Substitutions in a minibinder against bacterial ribosomal protein uS17

An arginine on a strand of uS17, a protein of the bacterial small ribosomal subunit, marks the site studied here, with valine and leucine side chains nearby and flanking loops. Every structure and outcome described is a prediction, and none rests on a binding measurement.

Target sequence: MKKRLEGTVVSDRMDKTRVVLVTRSRIHPMYHKELKKSERYKVDDPRNESRTGDRILIEECRPLSREKHWRLLKVIKSNVDYDGTVEDNLGGGG

Starting binder, 88 residues: HQEEEEEEEFELIERQIINTAKRIVNGDDDMEKINRLMKRIIRRLVRLLKKMGLKKFRKQFKKLVKKHKKYRAVILFFYQILKDYANQ

A model of the two together, with the target as the first chain:
Amino acid sequence: MKKRLEGTVVSDRMDKTRVVLVTRSRIHPMYHKELKKSERYKVDDPRNESRTGDRILIEECRPLSREKHWRLLKVIKSNVDYDGTVEDNLGGGG
Amino acid sequence: HQEEEEEEEFELIERQIINTAKRIVNGDDDMEKINRLMKRIIRRLVRLLKKMGLKKFRKQFKKLVKKHKKYRAVILFFYQILKDYANQ
């Protein structure tokens, strides 16, 4: 089964290719709190459907080039929808 | 004077964020180095958030996002990580 990851587009300057950051949340058995680790991928977007700031779902695929082993499956959340996350959501514990 | 010191500290962190964002986008550095820089930045942001309070911090962070449109996605990526730590 091909691996699927959710990430954020951080660059769309290349035609049909996106630079995507993916954060992994690993919970160590002894430590409930774990620091997140980020990975960077080049993602194939042949229709230029995603833009910088988008939250996207990507899937592992056969190598399309030496560095491009991932393809865009869909845009989960577009850049226009993140306005509210800065204003009031940081205080969610209170 | 304390508010000016907090703003100056935020400006220093801002430089670190933007320099790291450039490295991420340009692909010049390996991700182990990038992750160490990000971890340091997040720790500093958490400390500054606790010092300034949520309202002042959020106001400064919004300015950062608006000021650096080119790197907005990476800046908001930092904010998501920070938000996850603040909710613990």
């Amino acid at each position: 089964m091909k691996k699927r990851l959710e990430g954020t587009v951080v660059s769309d300057r290349m035609d049909k290719t996106r630079v995507v950051l993916v954060t992994r949340s690993r919970i160590h058995p002894m430590y409930h709190k774990e620091l997140k680790k980020s990975e960077r991928y080049k993602v194939d977007d042949p229709r230029n459907e995603s833009r910088t700031g988008d939250r996207i779902l990507i899937e592992e695929c056969r190598p399309l080039s030496r560095e491009k082993h991932w393809r865009l499956l869909k845009v989960i959340k577009s850049n226009v929808d993140y306005d509210g996350t800065v204003e009031d959501n940081l205080g969610g514990g209170g | 004077h304390q508010e000016e010191e907090e703003e100056e500290e935020f400006e220093l962190i801002e430089r670190q964020i933007i320099n790291t964002a450039k490295r991420i986008v340009n692909g010049d550095d390996d991700m182990e180095k990038i992750n160490r820089l990000m971890k340091r930045i997040i720790r500093r942001l958490v400390r500054l958030l606790k010092k300034m309070g949520l309202k002042k911090f959020r106001k400064q962070f919004k300015k950062l996002v608006k000021k650096h449109k080119k790197y907005r996605a990476v800046i908001l990526f930092f904010y998501q990580i920070l938000k996850d730590y603040a909710n613990q």

That arginine, target Arg40, initially hydrogen bonds with the backbone of binder Ile24 and Asp29. Binder helix 2 lies along target Leu35 and Lys37 to Arg40, helix 3 meets target Val86 and Leu90, and helix 4 covers target Val10, Leu21 and Thr23. Each mutant is compared with the baseline, the best design up to that point. Residues belong to the binder unless assigned to the target.

K39Q leaves the calculation essentially indifferent. Lys39, in helix 2, rests against target Leu35, whereas the shorter, uncharged glutamine only grazes target Lys36. Gln88 also leaves target Lys33. These contacts appear to matter little in the starting design, which remains the baseline.

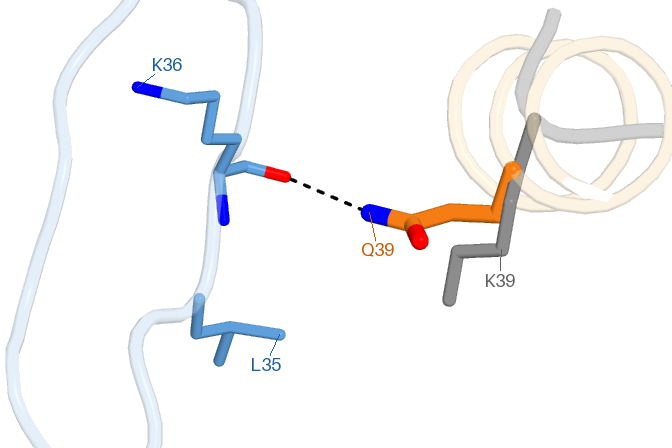
K39Q near target Leu35 and Lys36, with the old side chain in gray, the new one in orange and target residues in blue. Only one of the repeated predictions is pictured each time, with dashes for its possible hydrogen bonds; the text counts only contacts that most of the models share.

R43I/A73I/Y79W is disfavored by the calculation. Position 43 in helix 2 has no lasting target contact with either side chain. In helix 4, Ile73 extends the alanine's contact with target Val10 to Gly53 and Tyr82. Trp79 keeps target Leu90 and adds Asn89, but gives up the tyrosine's packing and backbone hydrogen bond at target Val86. Losing that bond may outweigh the added packing, although the substitutions cannot be separated.

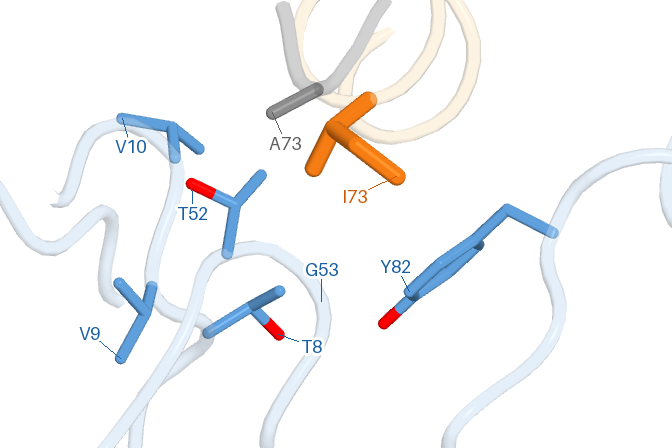
A73I with target Val10, Gly53 and Tyr82.

The calculation strongly favors F77H, which becomes the baseline. Phe77, in helix 4, packs against target Leu21, Thr23 and Ser38. Histidine retains Leu21 and hydrogen bonds to Ser38, suggesting that a smaller ring with polar nitrogens better suits a patch where a leucine sits beside hydroxyl groups. Phe61 and Lys62 also reach target Leu90 as Lys83 leaves it, and Leu76 meets target Asn89.

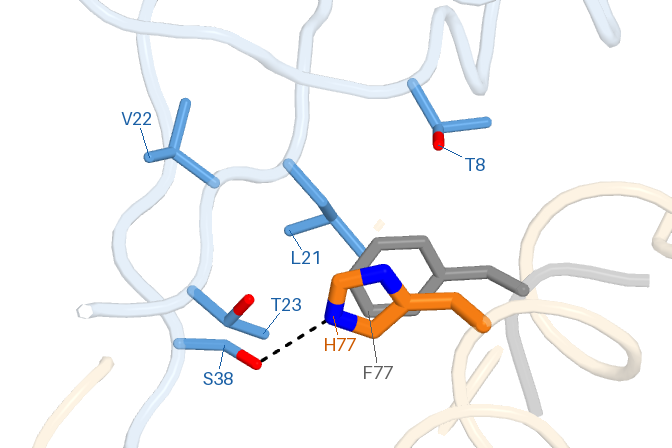
F77H with target Leu21, Thr23 and Ser38.

M31D/K39Q/Q80L is neither favored nor disfavored and is not kept. In helix 2, Asp31 trades the methionine's packing on target Ser38 and Arg40 for a salt bridge with Arg40, and Gln39 moves from target Leu35 to Lys37. Leu80 in helix 4 touches target Asn89, where glutamine had no persistent partner. Asn35 loses its hydrogen bond to the target Ser38 backbone and Ile42 leaves target Leu35, so gains and losses may cancel.

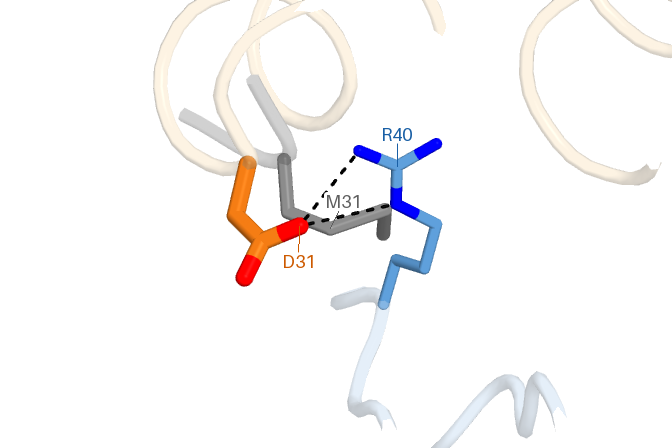
M31D beside target Arg40, with the old binder laid onto the new pose.

K39Q alone, now on the His77 baseline, is disfavored. Glutamine exchanges packing on target Leu35 for a hydrogen bond to the target Lys36 backbone. Ile42 also leaves Leu35, and Tyr85 leaves target Lys33 and Glu34. The new bond seems not to repay this looser hold on the loop, and a substitution that was neutral earlier carries a cost in this context.

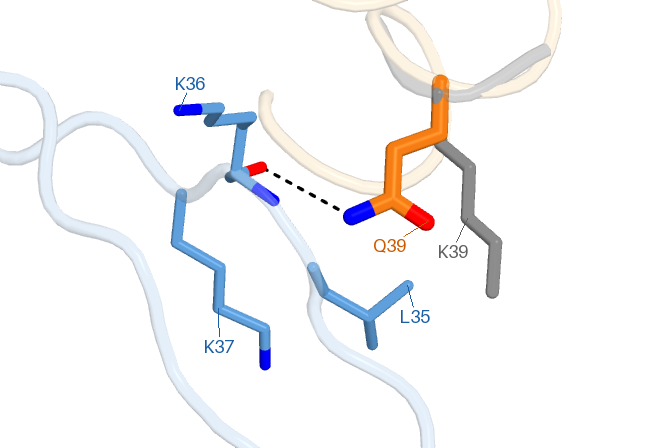
K39Q with target Leu35, Lys36 and Lys37.

R23K/K39Q/R72A is also disfavored by the calculation. Position 23 in helix 1 only brushes target Arg40 with either side chain, and Ala72 in helix 4 keeps the arginine's contact with target Tyr82. Gln39 gives up target Leu35 and scarcely reaches Lys36, and Ile42 again leaves Leu35. The pattern resembles K39Q alone, but the other substitutions may contribute.

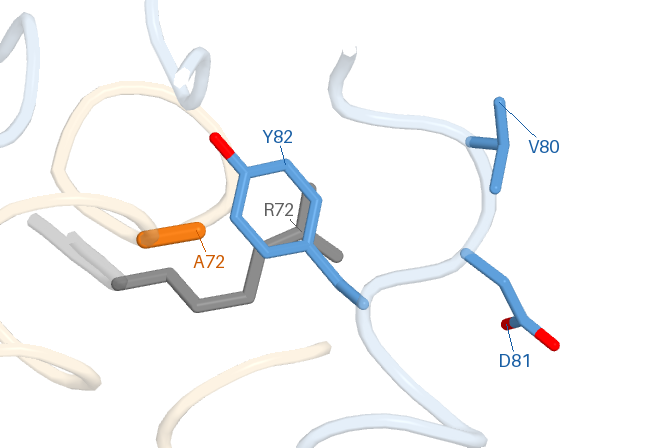
R72A beside target Val80, Asp81 and Tyr82.

By itself, R23K makes no appreciable difference and is not carried forward. The slight contact with target Arg40 becomes a hydrogen bond from the binder backbone, while Leu76 leaves target Asn89. A backbone bond needs no particular side chain, which is consistent with either basic residue serving here.

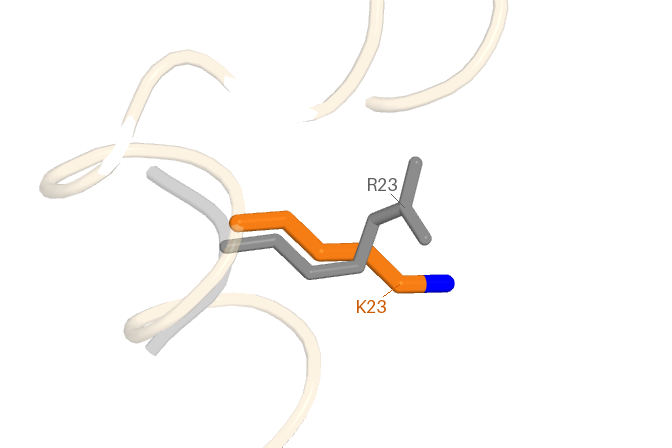
R23K, with no target residue close enough to be drawn.

The calculation disfavors Q16D. Neither side chain at this helix 1 position holds a target contact. Elsewhere, Phe61 and Lys62 leave target Leu90 and Val65 leaves target Val86, while Leu54, Leu76 and Tyr79 gain contacts. The interface offers no direct explanation, though aspartate's poor helix propensity could play a part.

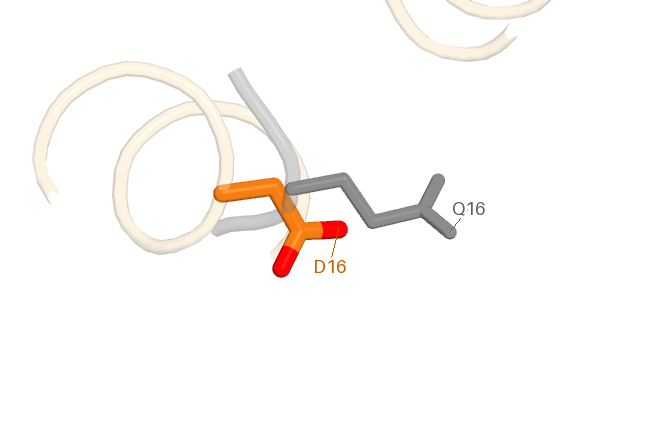
Q16D, with no target residue near enough to be shown.

I42Y/V65Y/H77Q is disfavored, and the pose shifts. Tyr42 in helix 2 loses the isoleucine's contact with target Leu35. Tyr65 in helix 3 leaves target Val86 to pack and hydrogen bond at target Asp81 and Tyr82. Gln77 bonds to target Thr8 and Thr23 in place of the histidine's contacts with Leu21 and Ser38. The new polar bonds apparently fail to compensate for the displaced contacts, but no single substitution can be blamed.

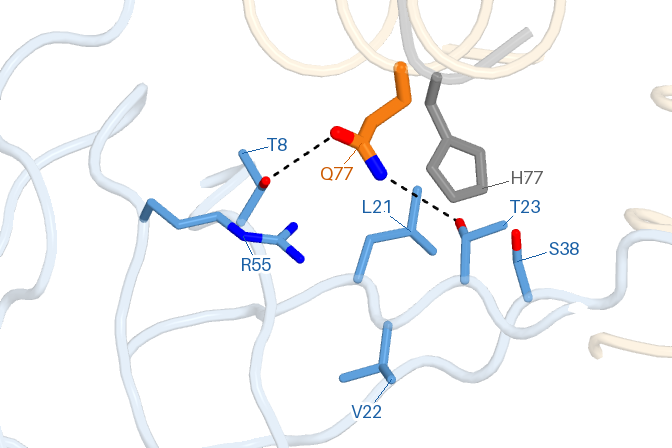
H77Q with target Thr8, Leu21, Thr23 and Ser38.

L76V is disfavored by the calculation and likewise moves the binder. Leu76 in helix 4 contacts target Asn89, whereas valine settles against target Tyr82 and Thr85. Lys39 and Ile42 leave target Leu35, and Lys70 approaches the like charge of target Arg13. The shorter, beta-branched side chain may seat the helix differently, with effects across the interface.

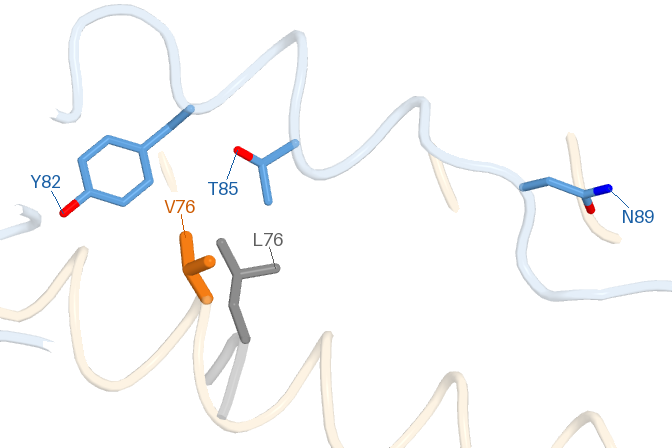
L76V with target Tyr82, Thr85 and Asn89.

The calculation also disfavors Q80E/Y85V/Q88E. Glu80 makes only marginal contact with target Asn89. Val85, at the end of helix 4, loses the tyrosine's packing on target Lys33, Glu34 and Leu35. Terminal Gln88 packs on target Lys33 and Glu34 and bonds to the Glu34 backbone, whereas Glu88 merely brings a negative charge near that glutamate. Lost packing and repulsion are both plausible costs.

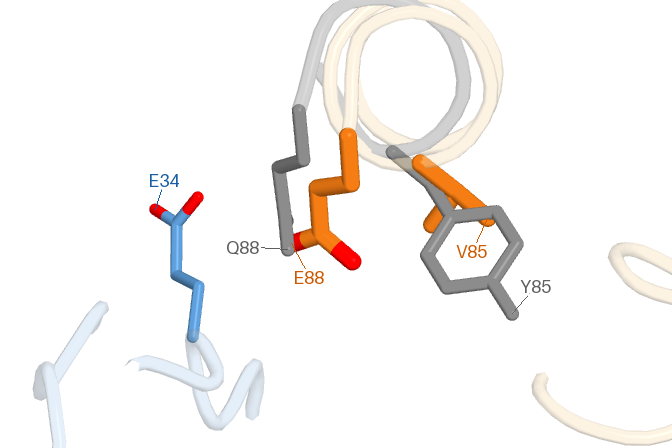
Q88E and Y85V near target Glu34, with the old binder laid onto the new pose.

N35E/I41V/H77F is disfavored. In helix 2, Glu35 keeps target Lys37 but loses the asparagine's packing and backbone hydrogen bond at target Ser38, and position 41 stays away from the target. Phe77 packs on target Leu21, Val22, Thr23 and Ser38 but cannot make the histidine's hydrogen bond. The result agrees with the earlier advantage of histidine, without isolating it.

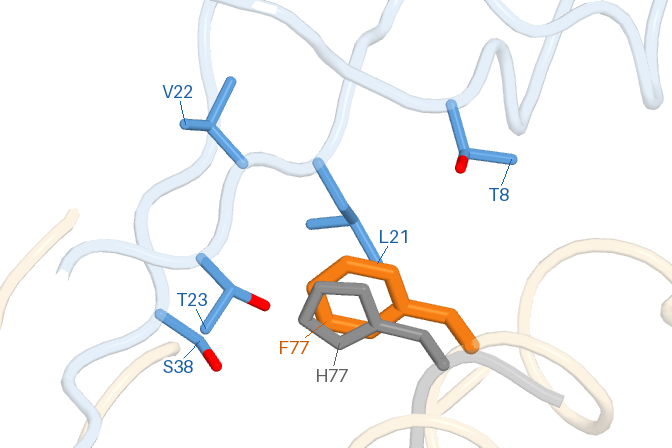
H77F with target Leu21, Val22, Thr23 and Ser38.

Q88E on its own is disfavored by the calculation. The glutamine's packing on target Lys33 and Glu34 and its bond to the Glu34 backbone disappear with no lasting replacement, and Ile42 leaves target Leu35. A carboxylate lacks the amide's hydrogen bond donor and may be repelled by target Glu34, which would fit both mutants carrying it.

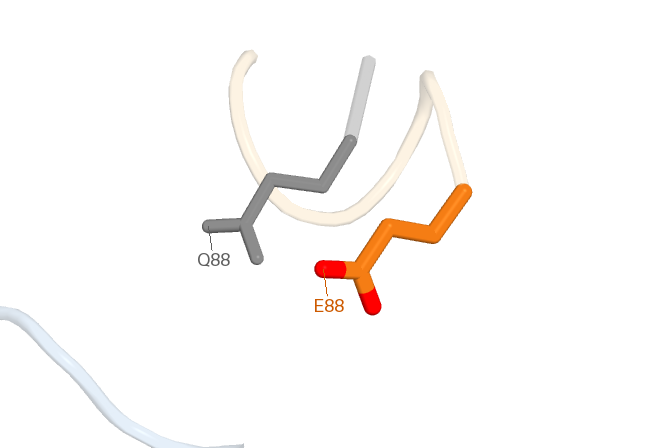
Q88E, with the old binder laid onto the new pose and no target residue close enough to be drawn.

I24F/I42F/A73L is strongly disfavored, with a shifted pose. Phe24 in helix 1 keeps the isoleucine's contact with target Leu21 and adds a backbone bond to target Arg40, but Phe42 loses target Leu35. Where Ala73 sits against target Val10, leucine only skims target Thr8 to Val10, Thr52 and Gly53. Met38, Asp84 and Tyr85 also lose contacts. The added bulk may prevent close seating, though its source is unresolved.

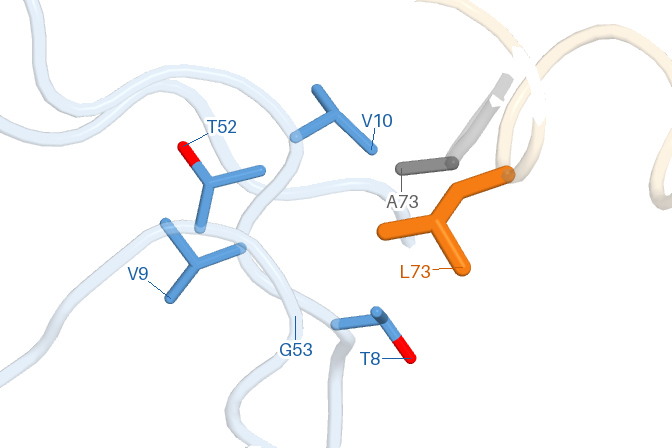
A73L with target Thr8, Val9, Val10, Thr52 and Gly53.

The calculation shows no real preference for K83R, and the baseline stands. Lys83 in helix 4 lightly touches target Asn89 and Gly93, while arginine hydrogen bonds to the Asn89 backbone. A bond so near the target's presumably mobile end may be worth little.

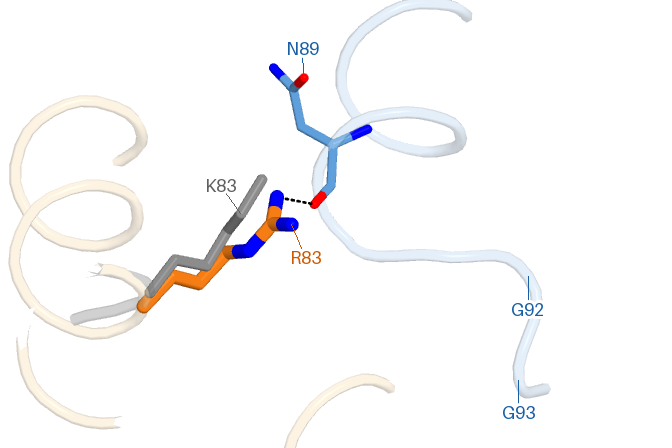
K83R with target Asn89, Gly92 and Gly93.

N35H/V65T/Q80M is disfavored by the calculation. His35 retains target Lys37 but loses the packing and backbone bond at target Ser38. The more polar Thr65 gives up the valine's contact with target Val86, and Met80 barely reaches target Thr23 and Arg55. Met38 also leaves target Ser38. Several small losses may add up here.

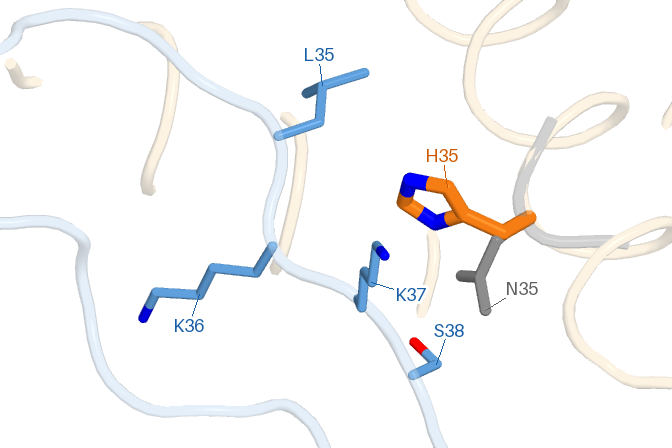
N35H with target Leu35, Lys36, Lys37 and Ser38.

K39D/F61Y/K66E is favored by the calculation and becomes the baseline. Asp39 replaces the lysine's packing on target Leu35 with a salt bridge to target Arg26. In helix 3, Tyr61 loses the phenylalanine's contact with target Leu90, and position 66 stays off the target. Ile24 gains target Arg40 and Val25 gains packing and a backbone bond at target Ser11, while Asn35 loses its bond to the target Ser38 backbone. The salt bridge, which glutamine cannot form, is a plausible source of the gain, as is a lower positive charge facing a basic target, but no substitution is isolated.

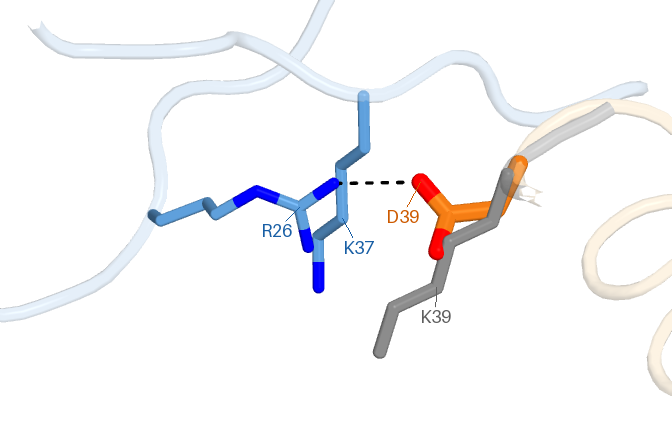
K39D with target Arg26 and Lys37, with the old binder laid onto the new pose.

The calculation strongly disfavors Q80L. Gln80 has no persistent target contact, and leucine only grazes target Asn89. Tyr85 gains target Lys36, but the Asp39 salt bridge with target Arg26, the Asp28 backbone bond to target Arg40 and the Ile42 contact with target Leu35 all disappear. Local contacts do not explain so large a cost, and Leu80 was part of a neutral mutant earlier, so the effect may be indirect and dependent on context.

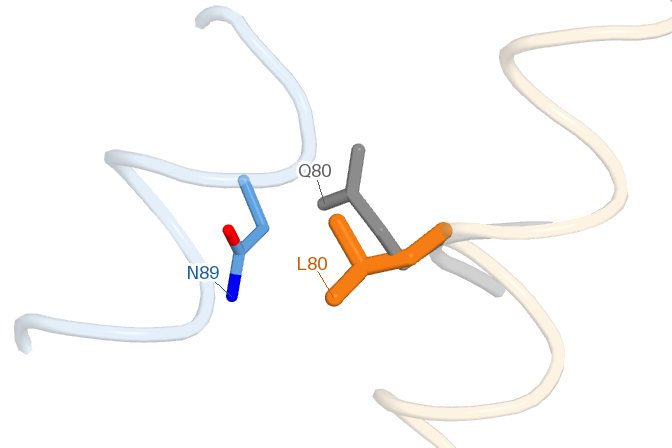
Q80L beside target Asn89.

The best design overall is K39D/F61Y/K66E/F77H. It is strongly favored over the starting binder, and its interface is predicted with confidence.

Final sequence: HQEEEEEEEFELIERQIINTAKRIVNGDDDMEKINRLMDRIIRRLVRLLKKMGLKKFRKQYKKLVEKHKKYRAVILHFYQILKDYANQ

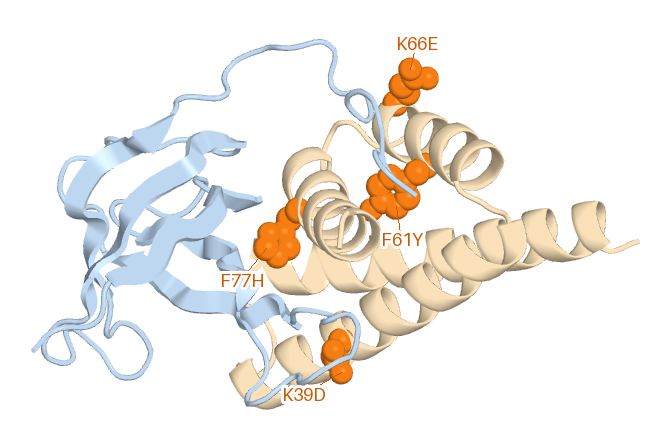
The final complex, with the target in pale blue, the binder in pale orange and side chains that differ from the start as orange spheres.

The predictions favor a binder that combines compact packing on the target's strands with well-placed polar groups. The clearest preference is for histidine at position 77, packing on target Leu21 and hydrogen bonding to target Ser38. Nearby, Ala73 and Val74 cover target Val10, while Ile24, Met31, Ile34 and Met38 pack around target Arg40, which also bonds with the backbone of the binder loop at Asp28 and Asp29. Aspartate at position 39, facing target Arg26, is favored in combination with Tyr61 and Glu66. Ile42, Tyr85 and Gln88 hold the target loop from Lys33 to Leu35 with an aliphatic side chain, an aromatic ring and a neutral amide. On the other flank, Val65, Leu76 and Tyr79 provide packing against target Val86, Tyr82 and Leu90, respectively.

Single substitutions argue against glutamate at 88, valine at 76, aspartate at 16 and, depending on context, glutamine at 39 and leucine at 80. Larger side chains at 42 and 73 and replacements at 35 and 65 occur only in disfavored combinations, so the evidence against them is weaker. An added hydrogen bond at the periphery, as at 23 or 83, brings no evident gain in predicted binding.